Mutations in a nanobody designed against a RidA family protein

The starting design is a 123-residue nanobody (VHH) that lays its CDR loops across a helical face of a RidA family protein from Eubacteriales. Structures and binding effects alike are model predictions, and none is an experimental result. Numbering is sequential along each chain and follows no antibody scheme.

Target sequence: MAIRRFESNGRYSKVVEHNGILYISGQVCKDPSGDIKAQTAQTLERIEEALLKYGSDKEHMLSATVYIKDMALFKEMNSVYDAWVVKDNEPARACVEAKLASPSILVEISCIAAVK

Starting design: QVQLVESGGGLVQAGGSLRLSCAASGSIFSIFSDGWYRQAPGKERELVAAILSSGSTYYADSVKGRFTISRDNAKNTVYLQMNSLKPEDTAVYYCNFFALTRERGSTVAGQYWGKGTPVTVSS

Backbone model:
Amino acid sequence: MAIRRFESNGRYSKVVEHNGILYISGQVCKDPSGDIKAQTAQTLERIEEALLKYGSDKEHMLSATVYIKDMALFKEMNSVYDAWVVKDNEPARACVEAKLASPSILVEISCIAAVK
Amino acid sequence: QVQLVESGGGLVQAGGSLRLSCAASGSIFSIFSDGWYRQAPGKERELVAAILSSGSTYYADSVKGRFTISRDNAKNTVYLQMNSLKPEDTAVYYCNFFALTRERGSTVAGQYWGKGTPVTVSS
């Protein structure tokens, strides 16, 4: 099966598809001036946009890795994530603290999903 | 809090058109995605169309080229224009929003669902 690479920019592809599996690069919010709830919602929407564009959806996520700037933000991030994720179709998940690419970015999420 | 009012359903002959509307009211802070789902008798609910805050759209294969989703941000209203209707489009149609709202001074994330509007397409 051929590897398909989408939205490549010379450093990485936003989405890679192989054997019916999508690998979605880490997404961050578009507007980093917002608080953790706003940033999480925007980040999840960008994940969902990639899922829908490439033949998947949030019911077919297999894995989500959440990189959070500070674990003090964990409860508020989850209050948005839990409202967004599909009950009984939750992906495998890790949430880890990490220093992100910019000090204003509070959360980054990468995702692996099955194509429908 | 947030209330969704759906309209525009009903009975139509095959080949006809309907326009569904879903207006959201309440203390809505930001809308991130809107969608239309449908559920025919004895079947699972399926996503029909979605529109994201970016304006990007998605359509189920069964409706591509016939249905168009759009949004009026000033009215917090999402529309589904349904053309060239077929009997297999018969279902209850539900709108859905994912949004941040302001509740008692706190920002709250939620999925909000309409009550459903029946659409019947006769042959």

In CDR1, Phe32 rests on target Ala41, Gln42 and Glu45. In CDR2, Ser53 hydrogen-bonds to target Glu45, and Ser54 and Ser56 to target Glu49. In CDR3, Phe98, Leu100 and Ala109 cover a nonpolar patch formed by target Ala38, Ala41, Val80, Ala83 and Trp84, while Thr107 holds target Lys37. Each step mutates the best design so far, called the parent.

In step 1, for F32N + S33H + Y58Q, predicted binding is much lower. No reliable pose emerges, so the new contacts are unknown. The likely cost is the loss of the rings of Phe32 and Tyr58, the latter of which lies on target Leu52 and hydrogen-bonds to target Lys116.

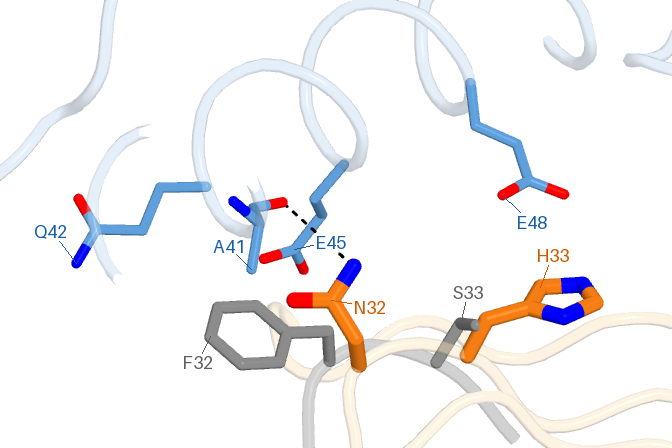
F32N + S33H near target Ala41, Gln42, Glu45 and Glu48, with old side chains gray, new ones orange and target residues blue. Throughout, dashed lines are the polar contacts of just the one model drawn; a bond that most other predictions lack is treated as absent in the text.

Step 2 swaps in S56E + A109N, and the nanobody ends up a far weaker predicted binder. It cannot be placed with confidence. Glutamate at 56 would face the like charge of target Glu49, and asparagine at 109 would press a polar group against target Val80. Either could be responsible.

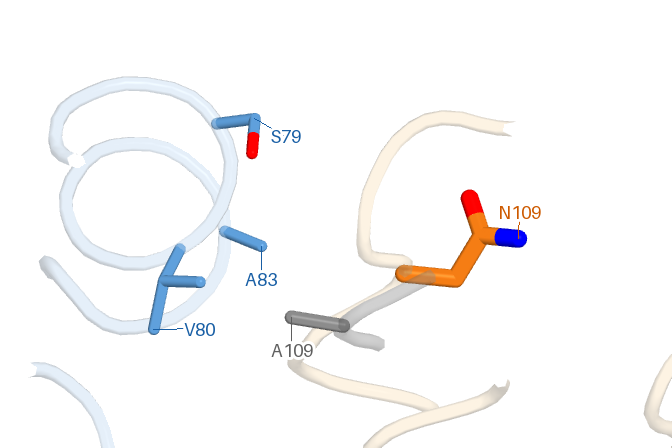
A109N with target Ser79, Val80 and Ala83.

For the S54T + L100R variant of step 3, we expect much weaker binding than the parent's. The pose is again uncertain. Threonine keeps the hydroxyl that Ser54 offers target Glu49, so suspicion falls more on Arg100, which replaces a leucine lying on target Ala38 and Ala41 with a charge.

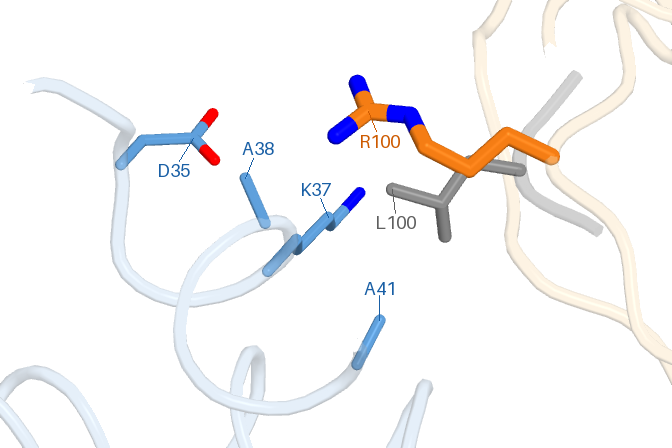
L100R with target Asp35, Lys37, Ala38 and Ala41.

In step 4, for F32L + S56F + Y58R, modelled binding is lower. Leu32 reaches target Ala41 but no longer Gln42 or Glu45. Phe56 spreads over target Glu49, Leu52 and Lys53 at the price of its hydrogen bond, and Arg58 loses the bond to target Lys116. These losses apparently outweigh the added packing and a new backbone bond from Ser54 to target Glu45.

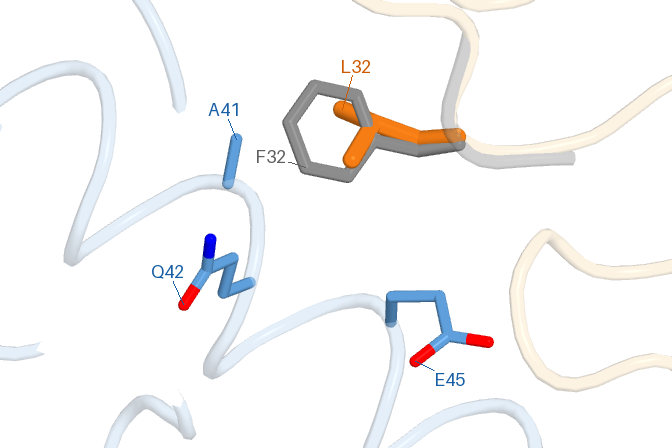
F32L with target Ala41, Gln42 and Glu45.

Step 5 introduces L52H + F98V + L100W, leaving a much weaker predicted binder. No dependable pose results. In the parent, Leu52 lies on target Glu45 and Glu49, and the other two positions cover the nonpolar patch. Shrinking one of that pair while enlarging the other may spoil the fit.

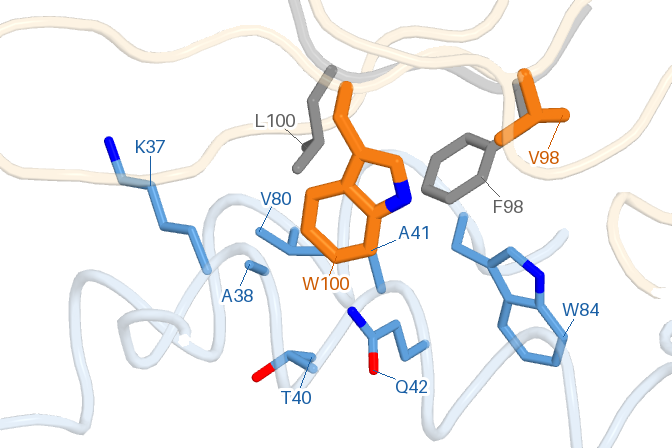
F98V + L100W, laid onto the earlier design's pose, near target Ala38, Ala41, Val80 and Trp84.

For the S33I + Q111T variant of step 6, we expect stronger binding than the parent's. Ser33 only grazes target Glu45 and Glu48, whereas isoleucine settles against both, plausibly using the nonpolar stems of the glutamates. Thr111 turns a glancing contact into a hydrogen bond with the backbone of target Ala83. Both mutations carry forward.

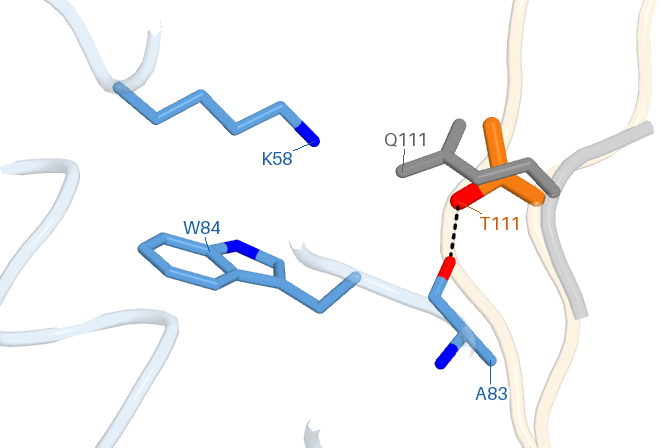
Q111T with target Lys58, Ala83 and Trp84.

In step 7, for F32V + L52Y + S53H, computed binding is lower. Val32 falls short of target Gln42, and His53 keeps the backbone hydrogen bond to target Glu45 but loses the one made by the serine hydroxyl. Tyr52 touches the same glutamates as leucine, making it the least obvious culprit.

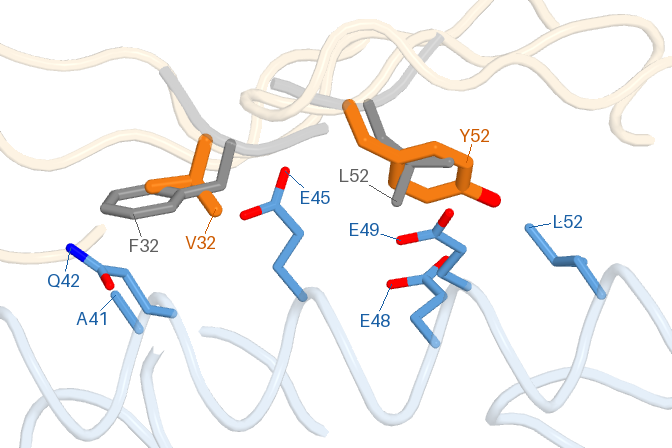
F32V + L52Y near target Ala41, Gln42, Glu45 and Glu49.

Step 8 swaps in S53Y + T111F and yields a far weaker predicted binder. Tyr53 likewise gives up the side-chain bond to target Glu45. Phe111 leans on target Lys58 and Trp84 but cannot bond to the Ala83 backbone. The rings seem poor substitutes for small, well-placed hydroxyls.

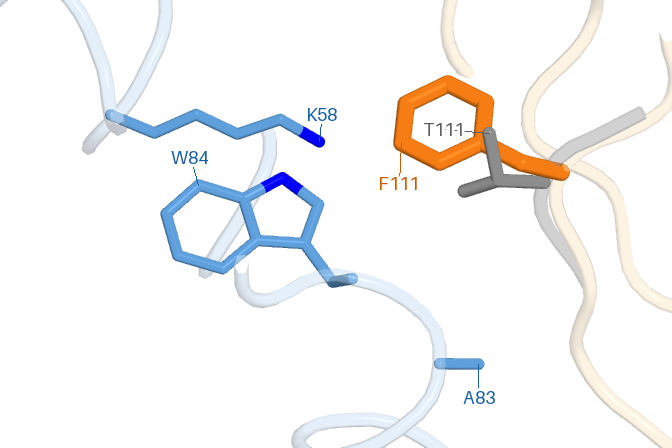
T111F with target Lys58, Ala83 and Trp84.

For the I33L + S54T + L100G variant of step 9, expected binding is far below the parent's. The pose shifts. Leu33 keeps target Glu48 but leaves Glu45, Thr54 merely brushes target Lys30, and Gly100 has no side chain to cover target Ala38 and Ala41. That lost cover may be what lets the binder move.

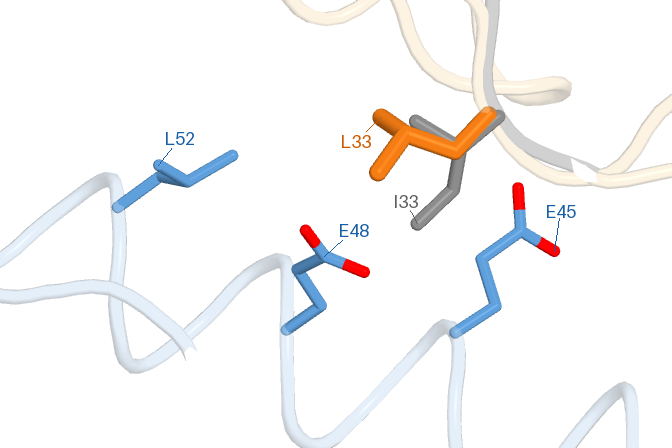
I33L with target Glu45, Glu48 and Leu52.

In step 10, for L52F + Y58H + S106E, predicted binding is higher. Phe52 lies on target Glu45 and Glu49 as leucine does, and His58 stays on target Leu52. Glu106 replaces a serine that has no lasting contact and forms a salt bridge with target Lys37. This is the clearest gain, although it is not tested alone. All three mutations are kept.

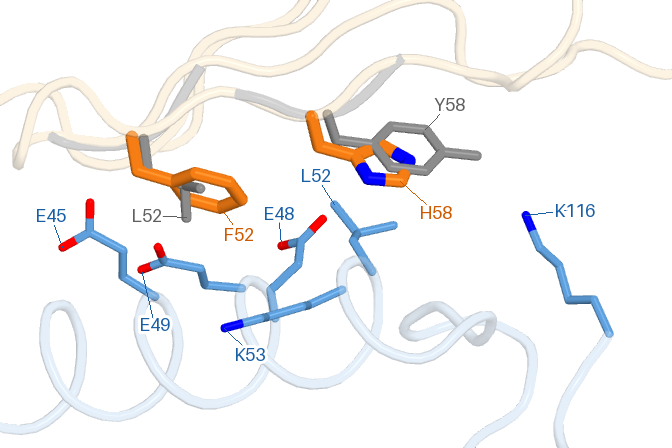
L52F + Y58H near target Glu45, Glu49, Leu52 and Lys53.

Step 11 swaps in I33R + D34K + H58Y, and the design is predicted to bind much like the parent. Arg33 trades isoleucine's packing for a salt bridge with target Glu48 and a backbone bond to Glu45, but nearby target Lys58 may repel it. Lys34 makes no stable contact, and Tyr58 still rests on target Leu52. The parent is retained.

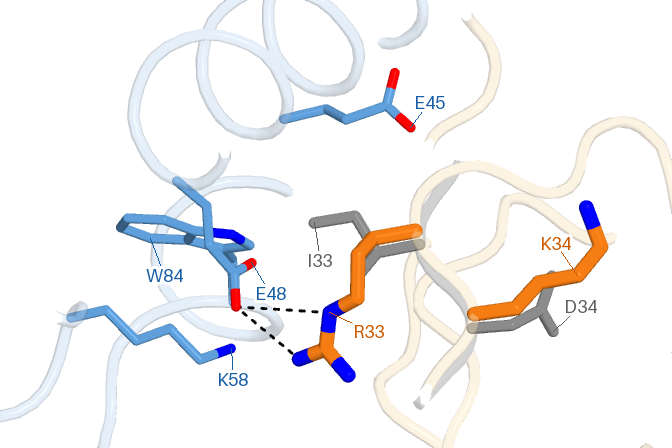
I33R + D34K with target Glu45, Glu48, Lys58 and Trp84.

For the I33R + H58Y + F98W variant of step 12, we expect weaker binding than the parent's. Arg33 again sits between opposite charges. Trp98 adds target Val80, Ala83 and a bond to the Ala41 backbone, but loses Leu44, which Phe98 reaches in this parent. The larger ring may fit less well, but this variant also lacks the previous step's D34K, so the cause is not isolated.

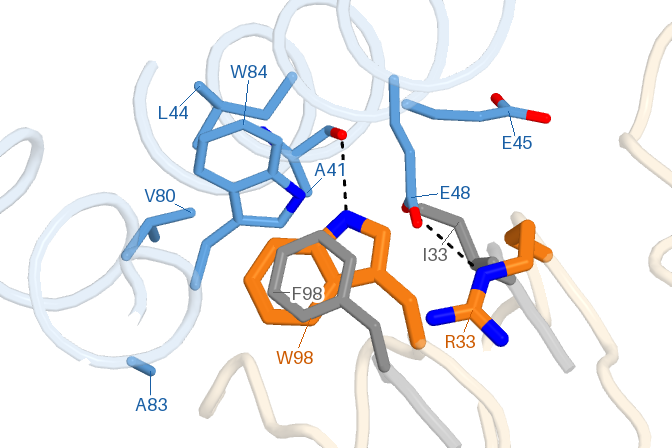
F98W + I33R near target Ala41, Leu44, Glu48 and Trp84.

In step 13, for S54Q + S56R, modelled binding holds about steady. Arg56 replaces a hydrogen bond to target Glu49 with packing and a salt bridge, and Gln54 stays as peripheral as serine is in this parent. One polar contact seems about as good as the other, and neither mutation is adopted.

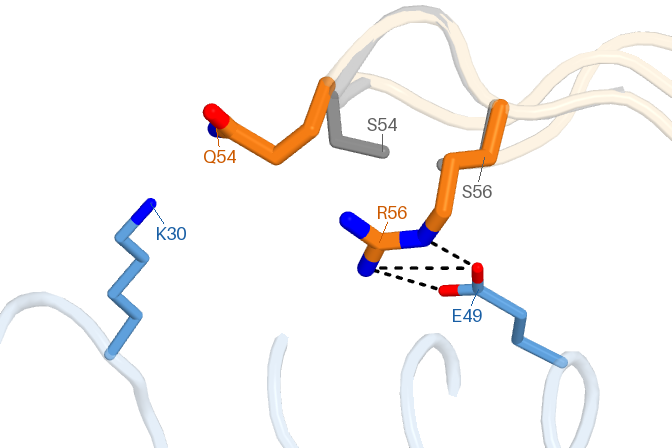
S56R + S54Q with target Lys30 and Glu49.

Step 14 introduces L100E + T107Y, giving a much weaker predicted binder. Glu100 leaves target Ala38 and Ala41, and Tyr107 keeps only its backbone bond to target Lys37. The Glu106 salt bridge also disappears, and Phe32 lifts off target Gln42 and Glu45, suggesting that the disturbance spreads beyond CDR3.

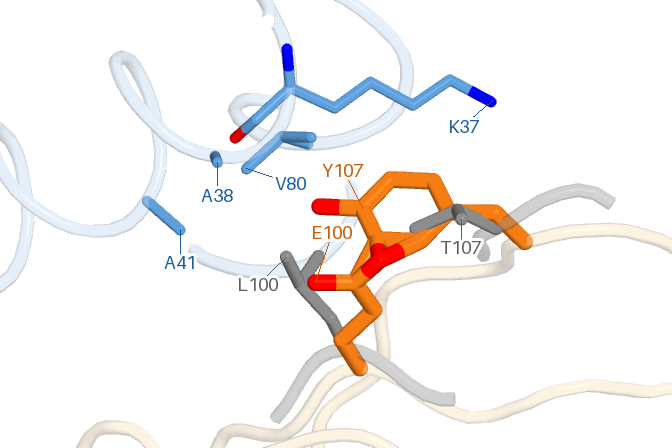
T107Y + L100E with target Lys37, Ala38, Ala41 and Val80.

For the F29L + D34K variant of step 15, we expect stronger binding than the parent's. Neither CDR1 position holds a contact with the target before or after, so contacts do not explain the gain. Loop shape or a more positive charge near the acidic helix may contribute. Both mutations enter the parent.

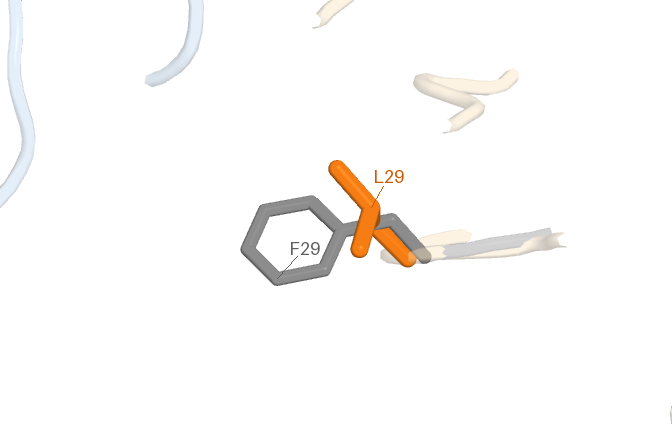
F29L, with no target residue close enough to be drawn.

In step 16, for F32Y + T107D + T111L, computed binding is about level. Tyr32 preserves the ring's contacts with target Ala41, Gln42 and Glu45. Asp107 keeps its backbone bond to target Lys37 but approaches the like charge of target Asp35, Leu111 forfeits the bond to target Ala83, and Phe52 slips off target Glu45. The contacts do not show why these losses are tolerated, and the parent stands.

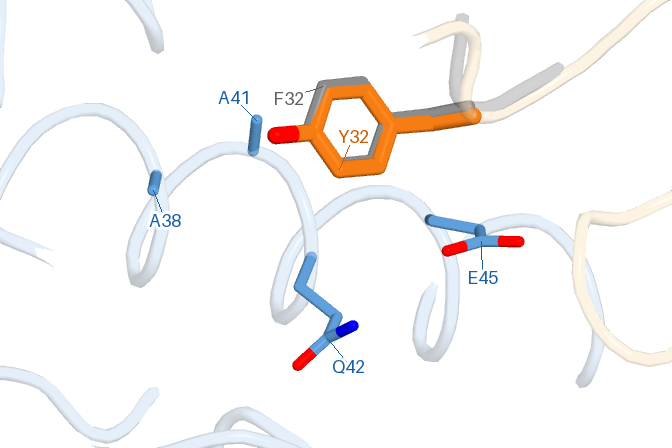
F32Y with target Ala38, Ala41, Gln42 and Glu45.

Step 17 swaps in S53R + F98L, and the nanobody ends up a far weaker predicted binder. Arg53 exchanges the serine's side-chain hydrogen bond for a salt bridge with target Glu45, while Leu98 keeps target Trp84 but loses Ala41 and Leu44. The new charge pair apparently cannot make up for the lost hydroxyl and ring.

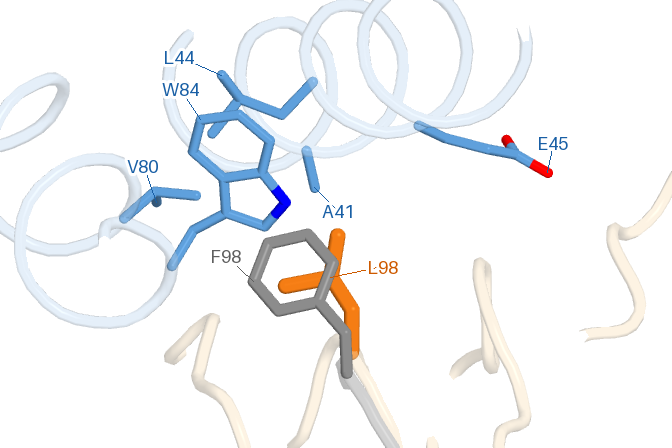
F98L with target Ala41, Leu44, Glu45, Val80 and Trp84.

The best design overall is that of step 15, carrying F29L + S33I + D34K + L52F + Y58H + S106E + Q111T. It is predicted to bind far better than the start, with a confidently modelled interface.

Final design: QVQLVESGGGLVQAGGSLRLSCAASGSILSIFIKGWYRQAPGKERELVAAIFSSGSTHYADSVKGRFTISRDNAKNTVYLQMNSLKPEDTAVYYCNFFALTRERGETVAGTYWGKGTPVTVSS

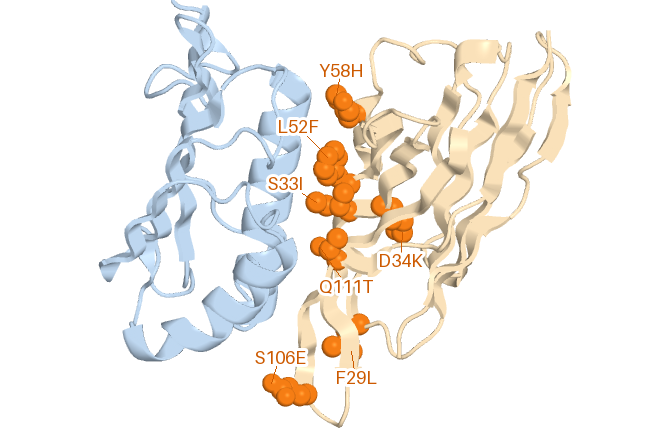
The whole final complex, with the target pale blue, the binder pale orange and side chains that differ from the start as orange spheres.

Because every step combines mutations, the preferences of single positions remain inferences. The predictions favor a binder that covers the target's nonpolar patch with Phe98 on Ala41, Leu44 and Trp84, Leu100 on Ala38 and Ala41, and a small Ala109 on Val80. Along the acidic helix they favor an aromatic ring at binder position 32, isoleucine at 33 and a hydrophobic side chain such as phenylalanine at 52, with Ser53 bonded to target Glu45. Binder position 56 suits a donor for target Glu49, either serine or arginine, and position 58 suits a ring on target Leu52. At the edges, the favored design has Glu106 and Thr107 engaging target Lys37, and Thr111 bonded to the backbone of target Ala83, though that bond appears dispensable.

The predictions disfavor smaller side chains at binder position 32, bulky ones at 53, and an acid facing target Glu49. Every variant that replaces Phe98 or Leu100 also falls behind its parent, even when the replacement adds contacts.